Nanobody variants against a Eubacteriales N-acetyltransferase

Target, an N-acetyltransferase from Eubacteriales: MKDIIYKNVPIITKRLCIKKITADELILIREETKYEEFYKMTCRPIFKMDKNELEEFYKNMIQKENTVIFSITRIEDGALIGKVSFNDYNPRNNSMELGYYIIPRYRKNGYMSEALTNLFNVLFGIIRINKIYAQTASFNAQSIGLLKKMNFKKDAILRDHHELDGKLYDEYIFSVLYKEWECFKS

Starting nanobody, numbered sequentially along the chain: QVQLQESGGGLVQPGGSLRLSCAASGYTSGGYLDNWVRQAPGEGREWVSGISSKKGKTYYADSVKGRFTIARDNVKNTLYLLMDSLKSDDTAVYYCARAVASTLSTQGLLYWGQGTQVTVSS

Co-folded model of the target and the binder:
Amino acid sequence: MKDIIYKNVPIITKRLCIKKITADELILIREETKYEEFYKMTCRPIFKMDKNELEEFYKNMIQKENTVIFSITRIEDGALIGKVSFNDYNPRNNSMELGYYIIPRYRKNGYMSEALTNLFNVLFGIIRINKIYAQTASFNAQSIGLLKKMNFKKDAILRDHHELDGKLYDEYIFSVLYKEWECFKS
Amino acid sequence: QVQLQESGGGLVQPGGSLRLSCAASGYTSGGYLDNWVRQAPGEGREWVSGISSKKGKTYYADSVKGRFTIARDNVKNTLYLLMDSLKSDDTAVYYCARAVASTLSTQGLLYWGQGTQVTVSS
Repeated sequence: MKDIIYKNVPIITKRLCIKKITADELILIREETKYEEFYKMTCRPIFKMDKNELEEFYKNMIQKENTVIFSITRIEDGALIGKVSFNDYNPRNNSMELGYYIIPRYRKNGYMSEALTNLFNVLFGIIRINKIYAQTASFNAQSIGLLKKMNFKKDAILRDHHELDGKLYDEYIFSVLYKEWECFKS
Repeated sequence: QVQLQESGGGLVQPGGSLRLSCAASGYTSGGYLDNWVRQAPGEGREWVSGISSKKGKTYYADSVKGRFTIARDNVKNTLYLLMDSLKSDDTAVYYCARAVASTLSTQGLLYWGQGTQVTVSS
């Protein structure tokens, strides 16, 4: 599965080059991310790691058989914009979980929607995956807005699933199906 | 219009070195990314390395990091890949490719060379 997906790289959009991510790129993205941002992005425990521990962690993540991770690079100047991952491939259901991150200074330029549109042409159009889903906190307005822009539908509400500053918030699950993507593709 | 032509491939023993060249002809306005991509027999493409035209930022696949070096000579309009400590797994056809942002469409442009064969065997 992941070898077939990766044979489509590099994927070139209007402004972006999308390719298999490297451990160095993951480390750079981690260094660009404030600690507070991590707490908003994930409901899982956050552990500090030194540079060697982090490099090994990312190498192992990249090697997982059920996971593909792409770097997003701006063609104009080679800047690393962010990443997109498709995780937890389930061969029975033919489904994957979407994760994504944009470095804050590159946000609100339409880069992530541009990247996802082109990646979905590969995953839905070539690989024929049945479903892509994503989880996001109920307070994450930017993520919710992007998922709606990409025609995801809210499938579930996980009550009190995300702790932030001593308060519990709901987590949303959004999904898009192959048949829905096929209707909305341009 | 950009045309790309690779050269420098060949047969080499494990642990050996090769330098690949990619001569570019034609003008590219604005920034672009030059890349090396390889394809082994019966396998899909594997992105190997890239370099940005403006700032000269370099990127390497984990499989080649520390062994391969990408460079550009802007005067000669030539892209290079210096390959050291070659392994049998590096056997492939190596392509250079130039990614250029689109000014006219929703898709960027990707120009490809014809490829050069690198064979690593004892």

All structures and binding outcomes here are computed predictions, and none has been tested by experiment.

The Y32N/G108R/L110I mutant is predicted to bind far worse than the starting design. In the starting nanobody's CDR3, Gly108 makes a backbone hydrogen bond with target Thr13 and Leu110 rests on target Ile12, while Tyr32 in CDR1 only grazes target Ile75 and Glu76. The mutant cannot be placed reliably on the target. Arginine may crowd the backbone pairing and isoleucine may fit Ile12 less well, but the effects cannot be separated. The starting sequence remains the working design.

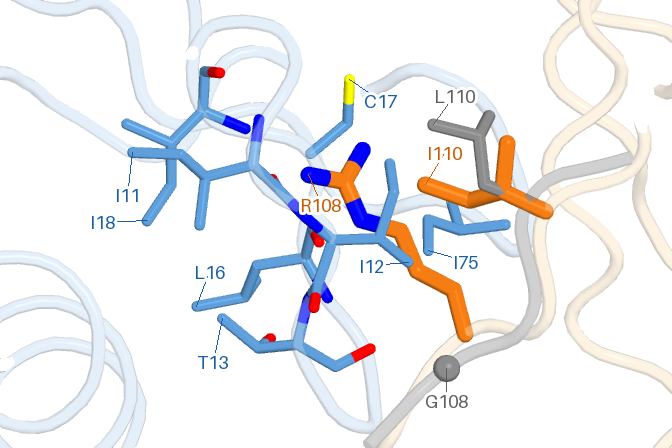
G108R and L110I are laid onto the earlier pose near target Ile12 and Thr13, with old side chains in gray, new ones in orange and target residues in blue. Here and below, any dashes link polar atoms that lie close in one sampled model; some don't hold up in repeat predictions, and the text doesn't count them.

With A101S/L110G, computed binding goes down sharply. Both CDR3 positions make nonpolar contacts in the working design, Ala101 with target Ile75 and Leu110 with target Ile12, and the mutant has no dependable pose. Glycine removes the leucine side chain and serine brings a hydroxyl to a hydrophobic surface, so either could be responsible.

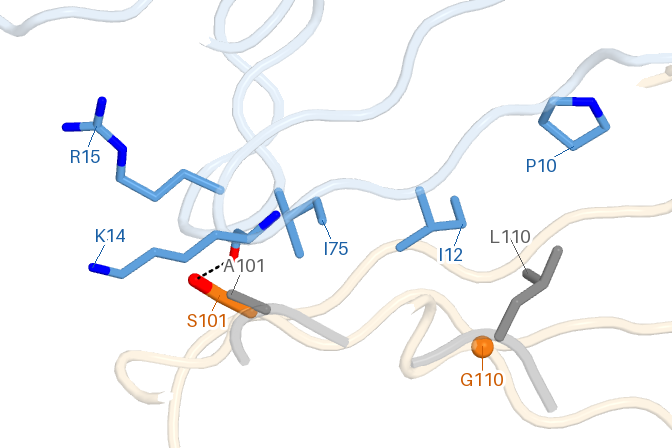
A101S and L110G are shown with target Pro10, Ile12, Lys14 and Ile75.

L33F on its own is predicted to be strongly deleterious. Leu33 in CDR1 lies against target Cys17 and Ile75, and with phenylalanine there the complex is too uncertain to interpret. Both side chains are hydrophobic, which suggests that the larger, stiffer ring is hard to accommodate in this particular sequence.

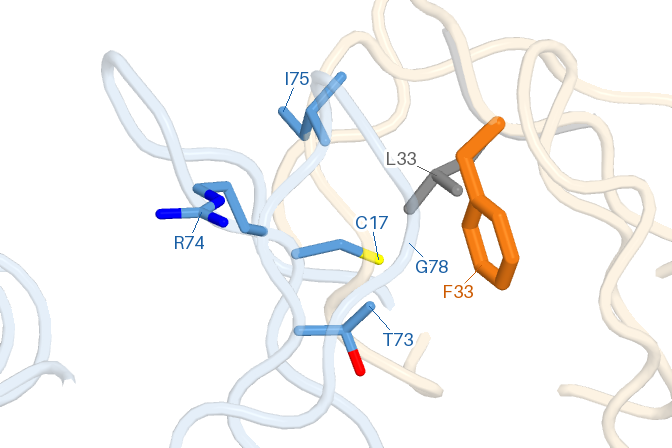
L33F is laid onto the earlier pose beside target Cys17, Thr73 and Ile75.

Predicted affinity is much lower for S52H/L110I. Ser52 in CDR2 sits just within reach of target Asp77 and Gly78, where histidine may lack room, though there is no trustworthy mutant structure to check. Every replacement of binder Leu110 so far accompanies a large loss, hinting that its fit against target Ile12 matters, but none is made alone.

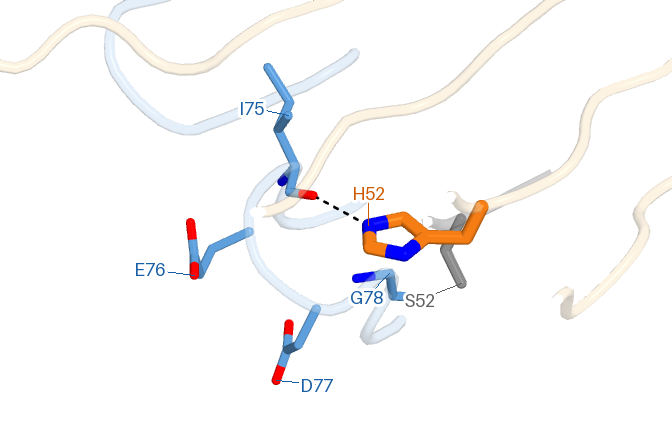
S52H is shown beside the target loop from Ile75 to Gly78.

For K57L/A99W, predicted affinity decreases steeply. Lys57 in CDR2 only brushes target Asp77, Gly78 and Ala79, whereas Ala99 in CDR3 sits directly against target Ile12. No convincing complex emerges for the mutant. Where a methyl group already reaches the target, tryptophan is probably too large, although K57L may also contribute.

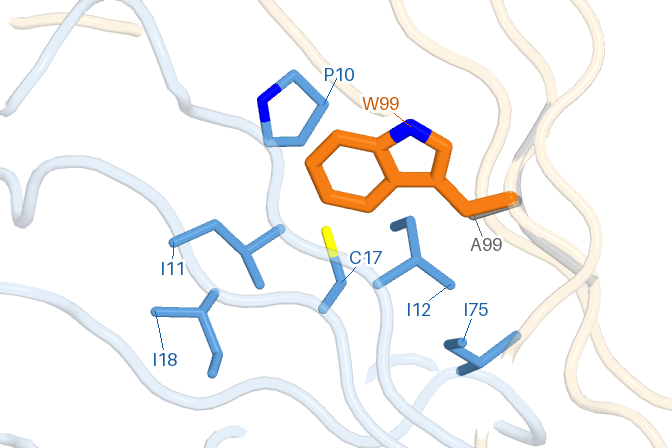
A99W is overlaid on the earlier pose among target Pro10, Ile12, Cys17 and Ile75.

The L109I mutant is predicted to bind better and becomes the working design. This CDR3 residue makes only marginal contact with target Ile12 as either leucine or isoleucine, so its contacts do not explain the gain. One possibility is that a beta-branched side chain steadies the backbone between binder Gly108 and Leu110, which both engage the target.

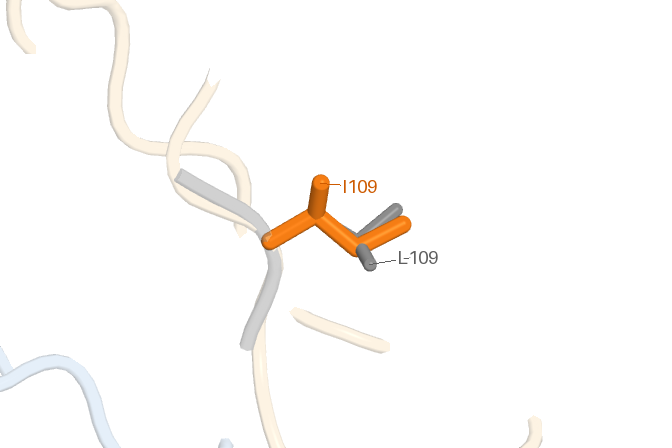
L109I is shown with no target residue close enough to be drawn.

L33W/S52Y/V100M is predicted to bind far worse than the new working design. It enlarges the binder's Leu33, which lies on target Cys17 and Ile75, its Ser52, near target Asp77 and Gly78, and its Val100, at the edge of target Ile75. The mutant's placement is unreliable. So much added bulk around one target loop plausibly keeps the surfaces apart, but no single mutation can be blamed.

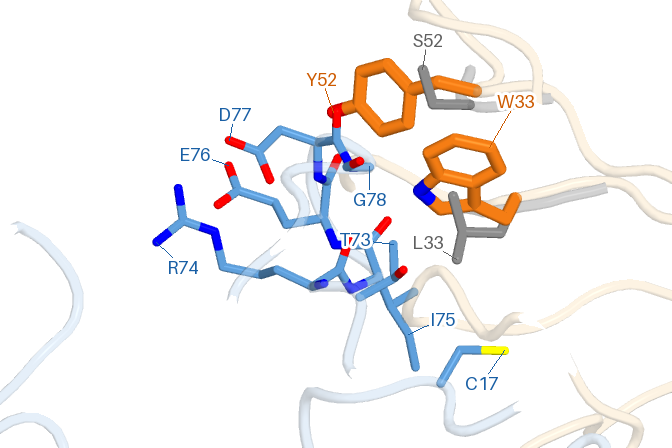
L33W and S52Y are laid onto the earlier pose near target Cys17, Ile75, Asp77 and Gly78.

Computed binding goes down a long way with A99Y/T106N/Q107Y, all in CDR3. In the working design, Ala99 now touches both Ile12 and Ile75 of the target, Thr106 skims target Thr13 and Lys14, and Gln107 hydrogen-bonds to target Asn118. The mutant yields no credible pose. Tyrosine at 99 may overfill the space by the two isoleucines, as suspected for tryptophan, and tyrosine at 107 may be unable to keep the hydrogen bond.

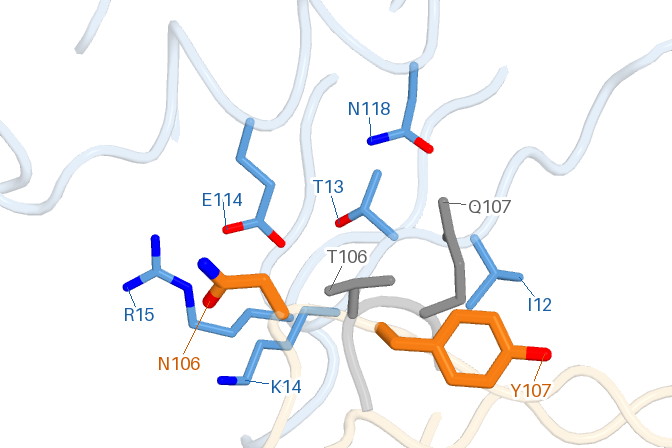
Q107Y and T106N are overlaid on the earlier pose with target Thr13, Lys14, Glu114 and Asn118.

The Y32F/K54Y/V100S combination is predicted to be highly deleterious. Lys54 in CDR2 forms a salt bridge with target Glu76, while binder Tyr32 and Val100 make only light contact around target Ile75. Tyrosine cannot supply the positive charge, which is a likely cost. With three mutations and no reliable mutant complex, that remains an inference.

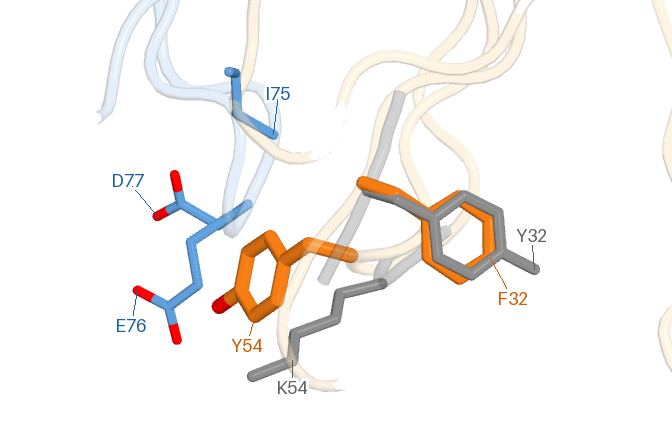
K54Y and Y32F are laid onto the earlier pose next to target Ile75, Glu76 and Asp77.

With L33F/K57W/S105E, predicted affinity increases, and all three mutations join L109I in the working design. Phe33 keeps the contacts with target Cys17 and Ile75 and extends to Thr73. Trp57 lies across target Gly78 and Ala79, which lysine only brushed. Glu105 in CDR3 turns a faint contact with target Lys14 into a salt bridge. Elsewhere, framework Val37 now meets target Pro10, and binder Ser52 hydrogen-bonds to the backbone of target Asp77.

No one mutation can take the credit. L33F alone is strongly deleterious in the prediction for the starting sequence, so the ring apparently depends on its context, which here includes Ile109 and the two accompanying mutations.

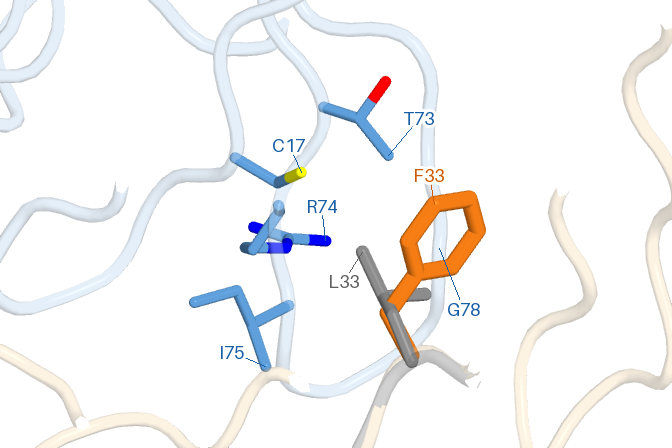
L33F is shown with target Cys17, Thr73 and Ile75.

The E105S reversion is predicted to bind worse, and the working design keeps glutamate. The salt bridge to target Lys14 disappears, Ser105 finds no lasting contact, and the nanobody adopts a different pose. In this sequence, the charge pair may help hold CDR3 in position.

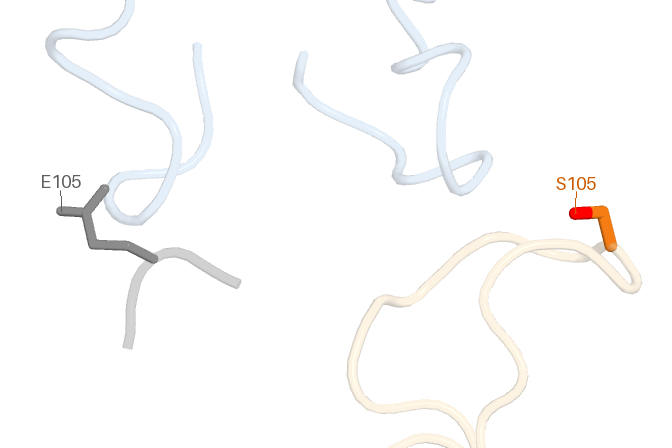
E105S is shown with the old binder laid onto the new pose and no target residue near enough to be drawn.

W57K is predicted to be neutral. Tryptophan's packing against target Gly78 and Ala79 gives way to glancing lysine contacts along target Asp77 to Leu80. The ring therefore seems to add little, despite its closer contact. The working design is unchanged and retains Trp57.

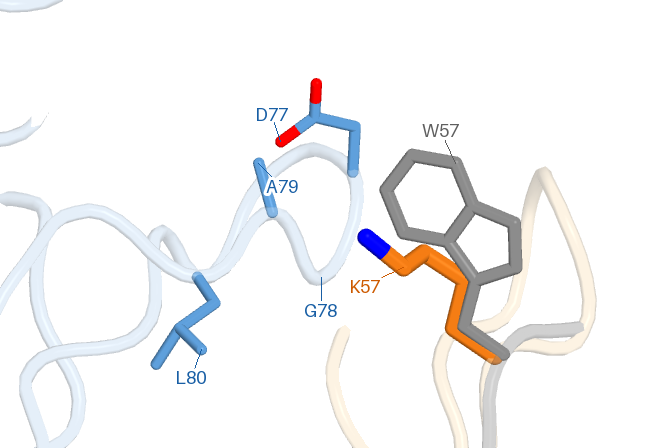
W57K is shown alongside target Asp77, Gly78, Ala79 and Leu80.

Predicted affinity is lower for Y32G, which is set aside. Residue 32 only grazes target Ile75 and Glu76 in either form, and the losses appear elsewhere: binder Gly31 gives up its backbone hydrogen bond to target Glu76, and binder Val37 leaves target Pro10. Tyrosine probably supports the shape of CDR1, which another flexible glycine would loosen.

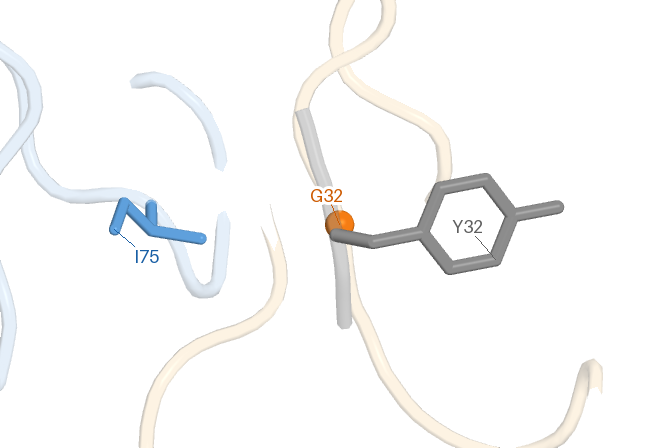
Y32G is shown near target Ile75.

Computed binding goes up with L104T/E105S, and both mutations enter the working design. Residue 104 in CDR3 has no persistent target contact as leucine or threonine, and Ser105 trades the salt bridge for a light touch on target Lys14, so the contacts do not account for the gain. Because E105S alone is predicted to be deleterious in the same background, the comparison points to L104T. A smaller, more polar residue may suit an exposed position or favor a loop shape that does not need the salt bridge.

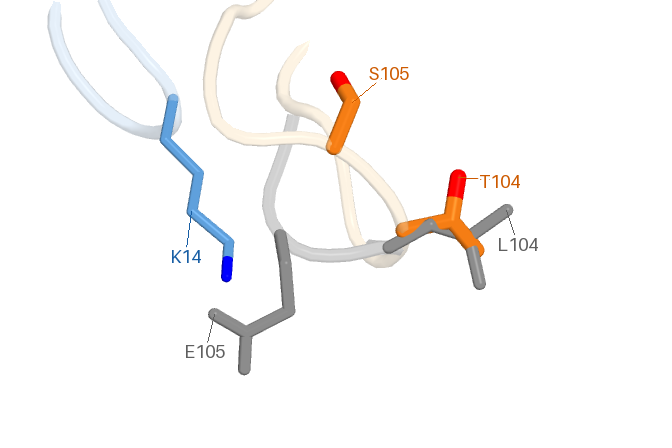
E105S and L104T are shown with target Lys14.

For G31A, predicted affinity decreases, so glycine stays. Ala31 in CDR1 presses against target Glu76 in place of glycine's backbone hydrogen bond, and the salt bridge from binder Lys54 to the same glutamate is also lost. The added methyl group seems to disturb the polar contacts around the carboxylate, and nonpolar packing is a poor substitute for them.

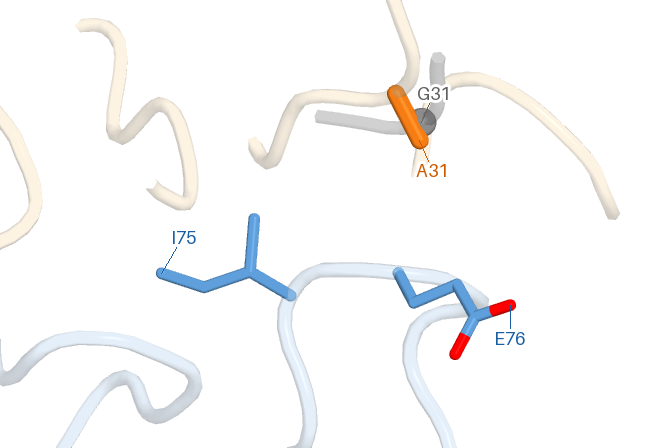
G31A is shown beside target Ile75 and Glu76.

The best design overall is L33F/K57W/L104T/L109I, which has a confidently modelled interface and is predicted to bind far better than the start.

Its sequence is: QVQLQESGGGLVQPGGSLRLSCAASGYTSGGYFDNWVRQAPGEGREWVSGISSKKGWTYYADSVKGRFTIARDNVKNTLYLLMDSLKSDDTAVYYCARAVASTTSTQGILYWGQGTQVTVSS

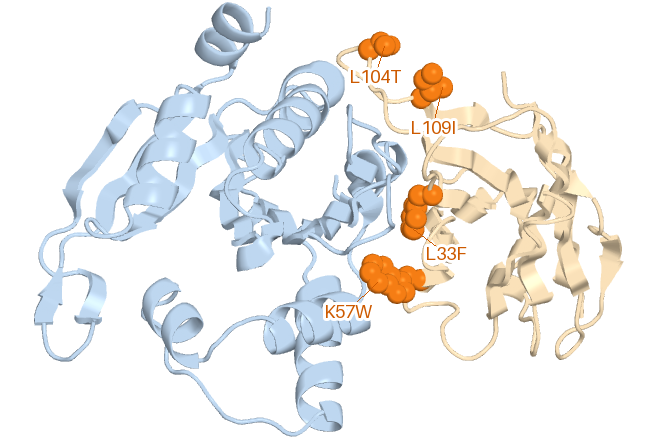
The whole final complex is shown with the target in pale blue, the binder in pale orange and side chains that differ from the start as orange spheres.

Against this target, the predictions favor closely fitted nonpolar side chains over its Ile12, Cys17 and Ile75. The binder supplies small alanines at 99 and 101, leucine at 110 and phenylalanine at 33, although that ring is favored only in company with other mutations. The target loop from Glu76 to Gly78 calls for polar partners: the backbone of Gly31, a positive charge at 54, and hydrogen bonds from Ser52 and Tyr59. CDR3 pairs its backbone with target Thr13 and Lys14 through Gly108 and Ser102, and its Gln107 reaches target Asn118. Framework contacts, never varied here, complete the interface, with Val37 on target Pro10, Trp47 on target Lys19, Asp62 at target Thr22 and Ala23, and Lys65 bridging to target Asp24 and Glu55.

The predictions also favor Tyr32, Thr104 and Ile109 in the binder, probably for loop shape, since they make little or no target contact. Position 57 accepts tryptophan or lysine, and serine serves at 105 when threonine precedes it. Alanine at 31 and glycine at 32 are each disfavored on their own. Large aromatics at 52 or 99, tryptophan at 33, arginine at 108, and replacement of Lys54 or Leu110 also look best avoided, though that evidence comes only from mutants carrying several changes at once.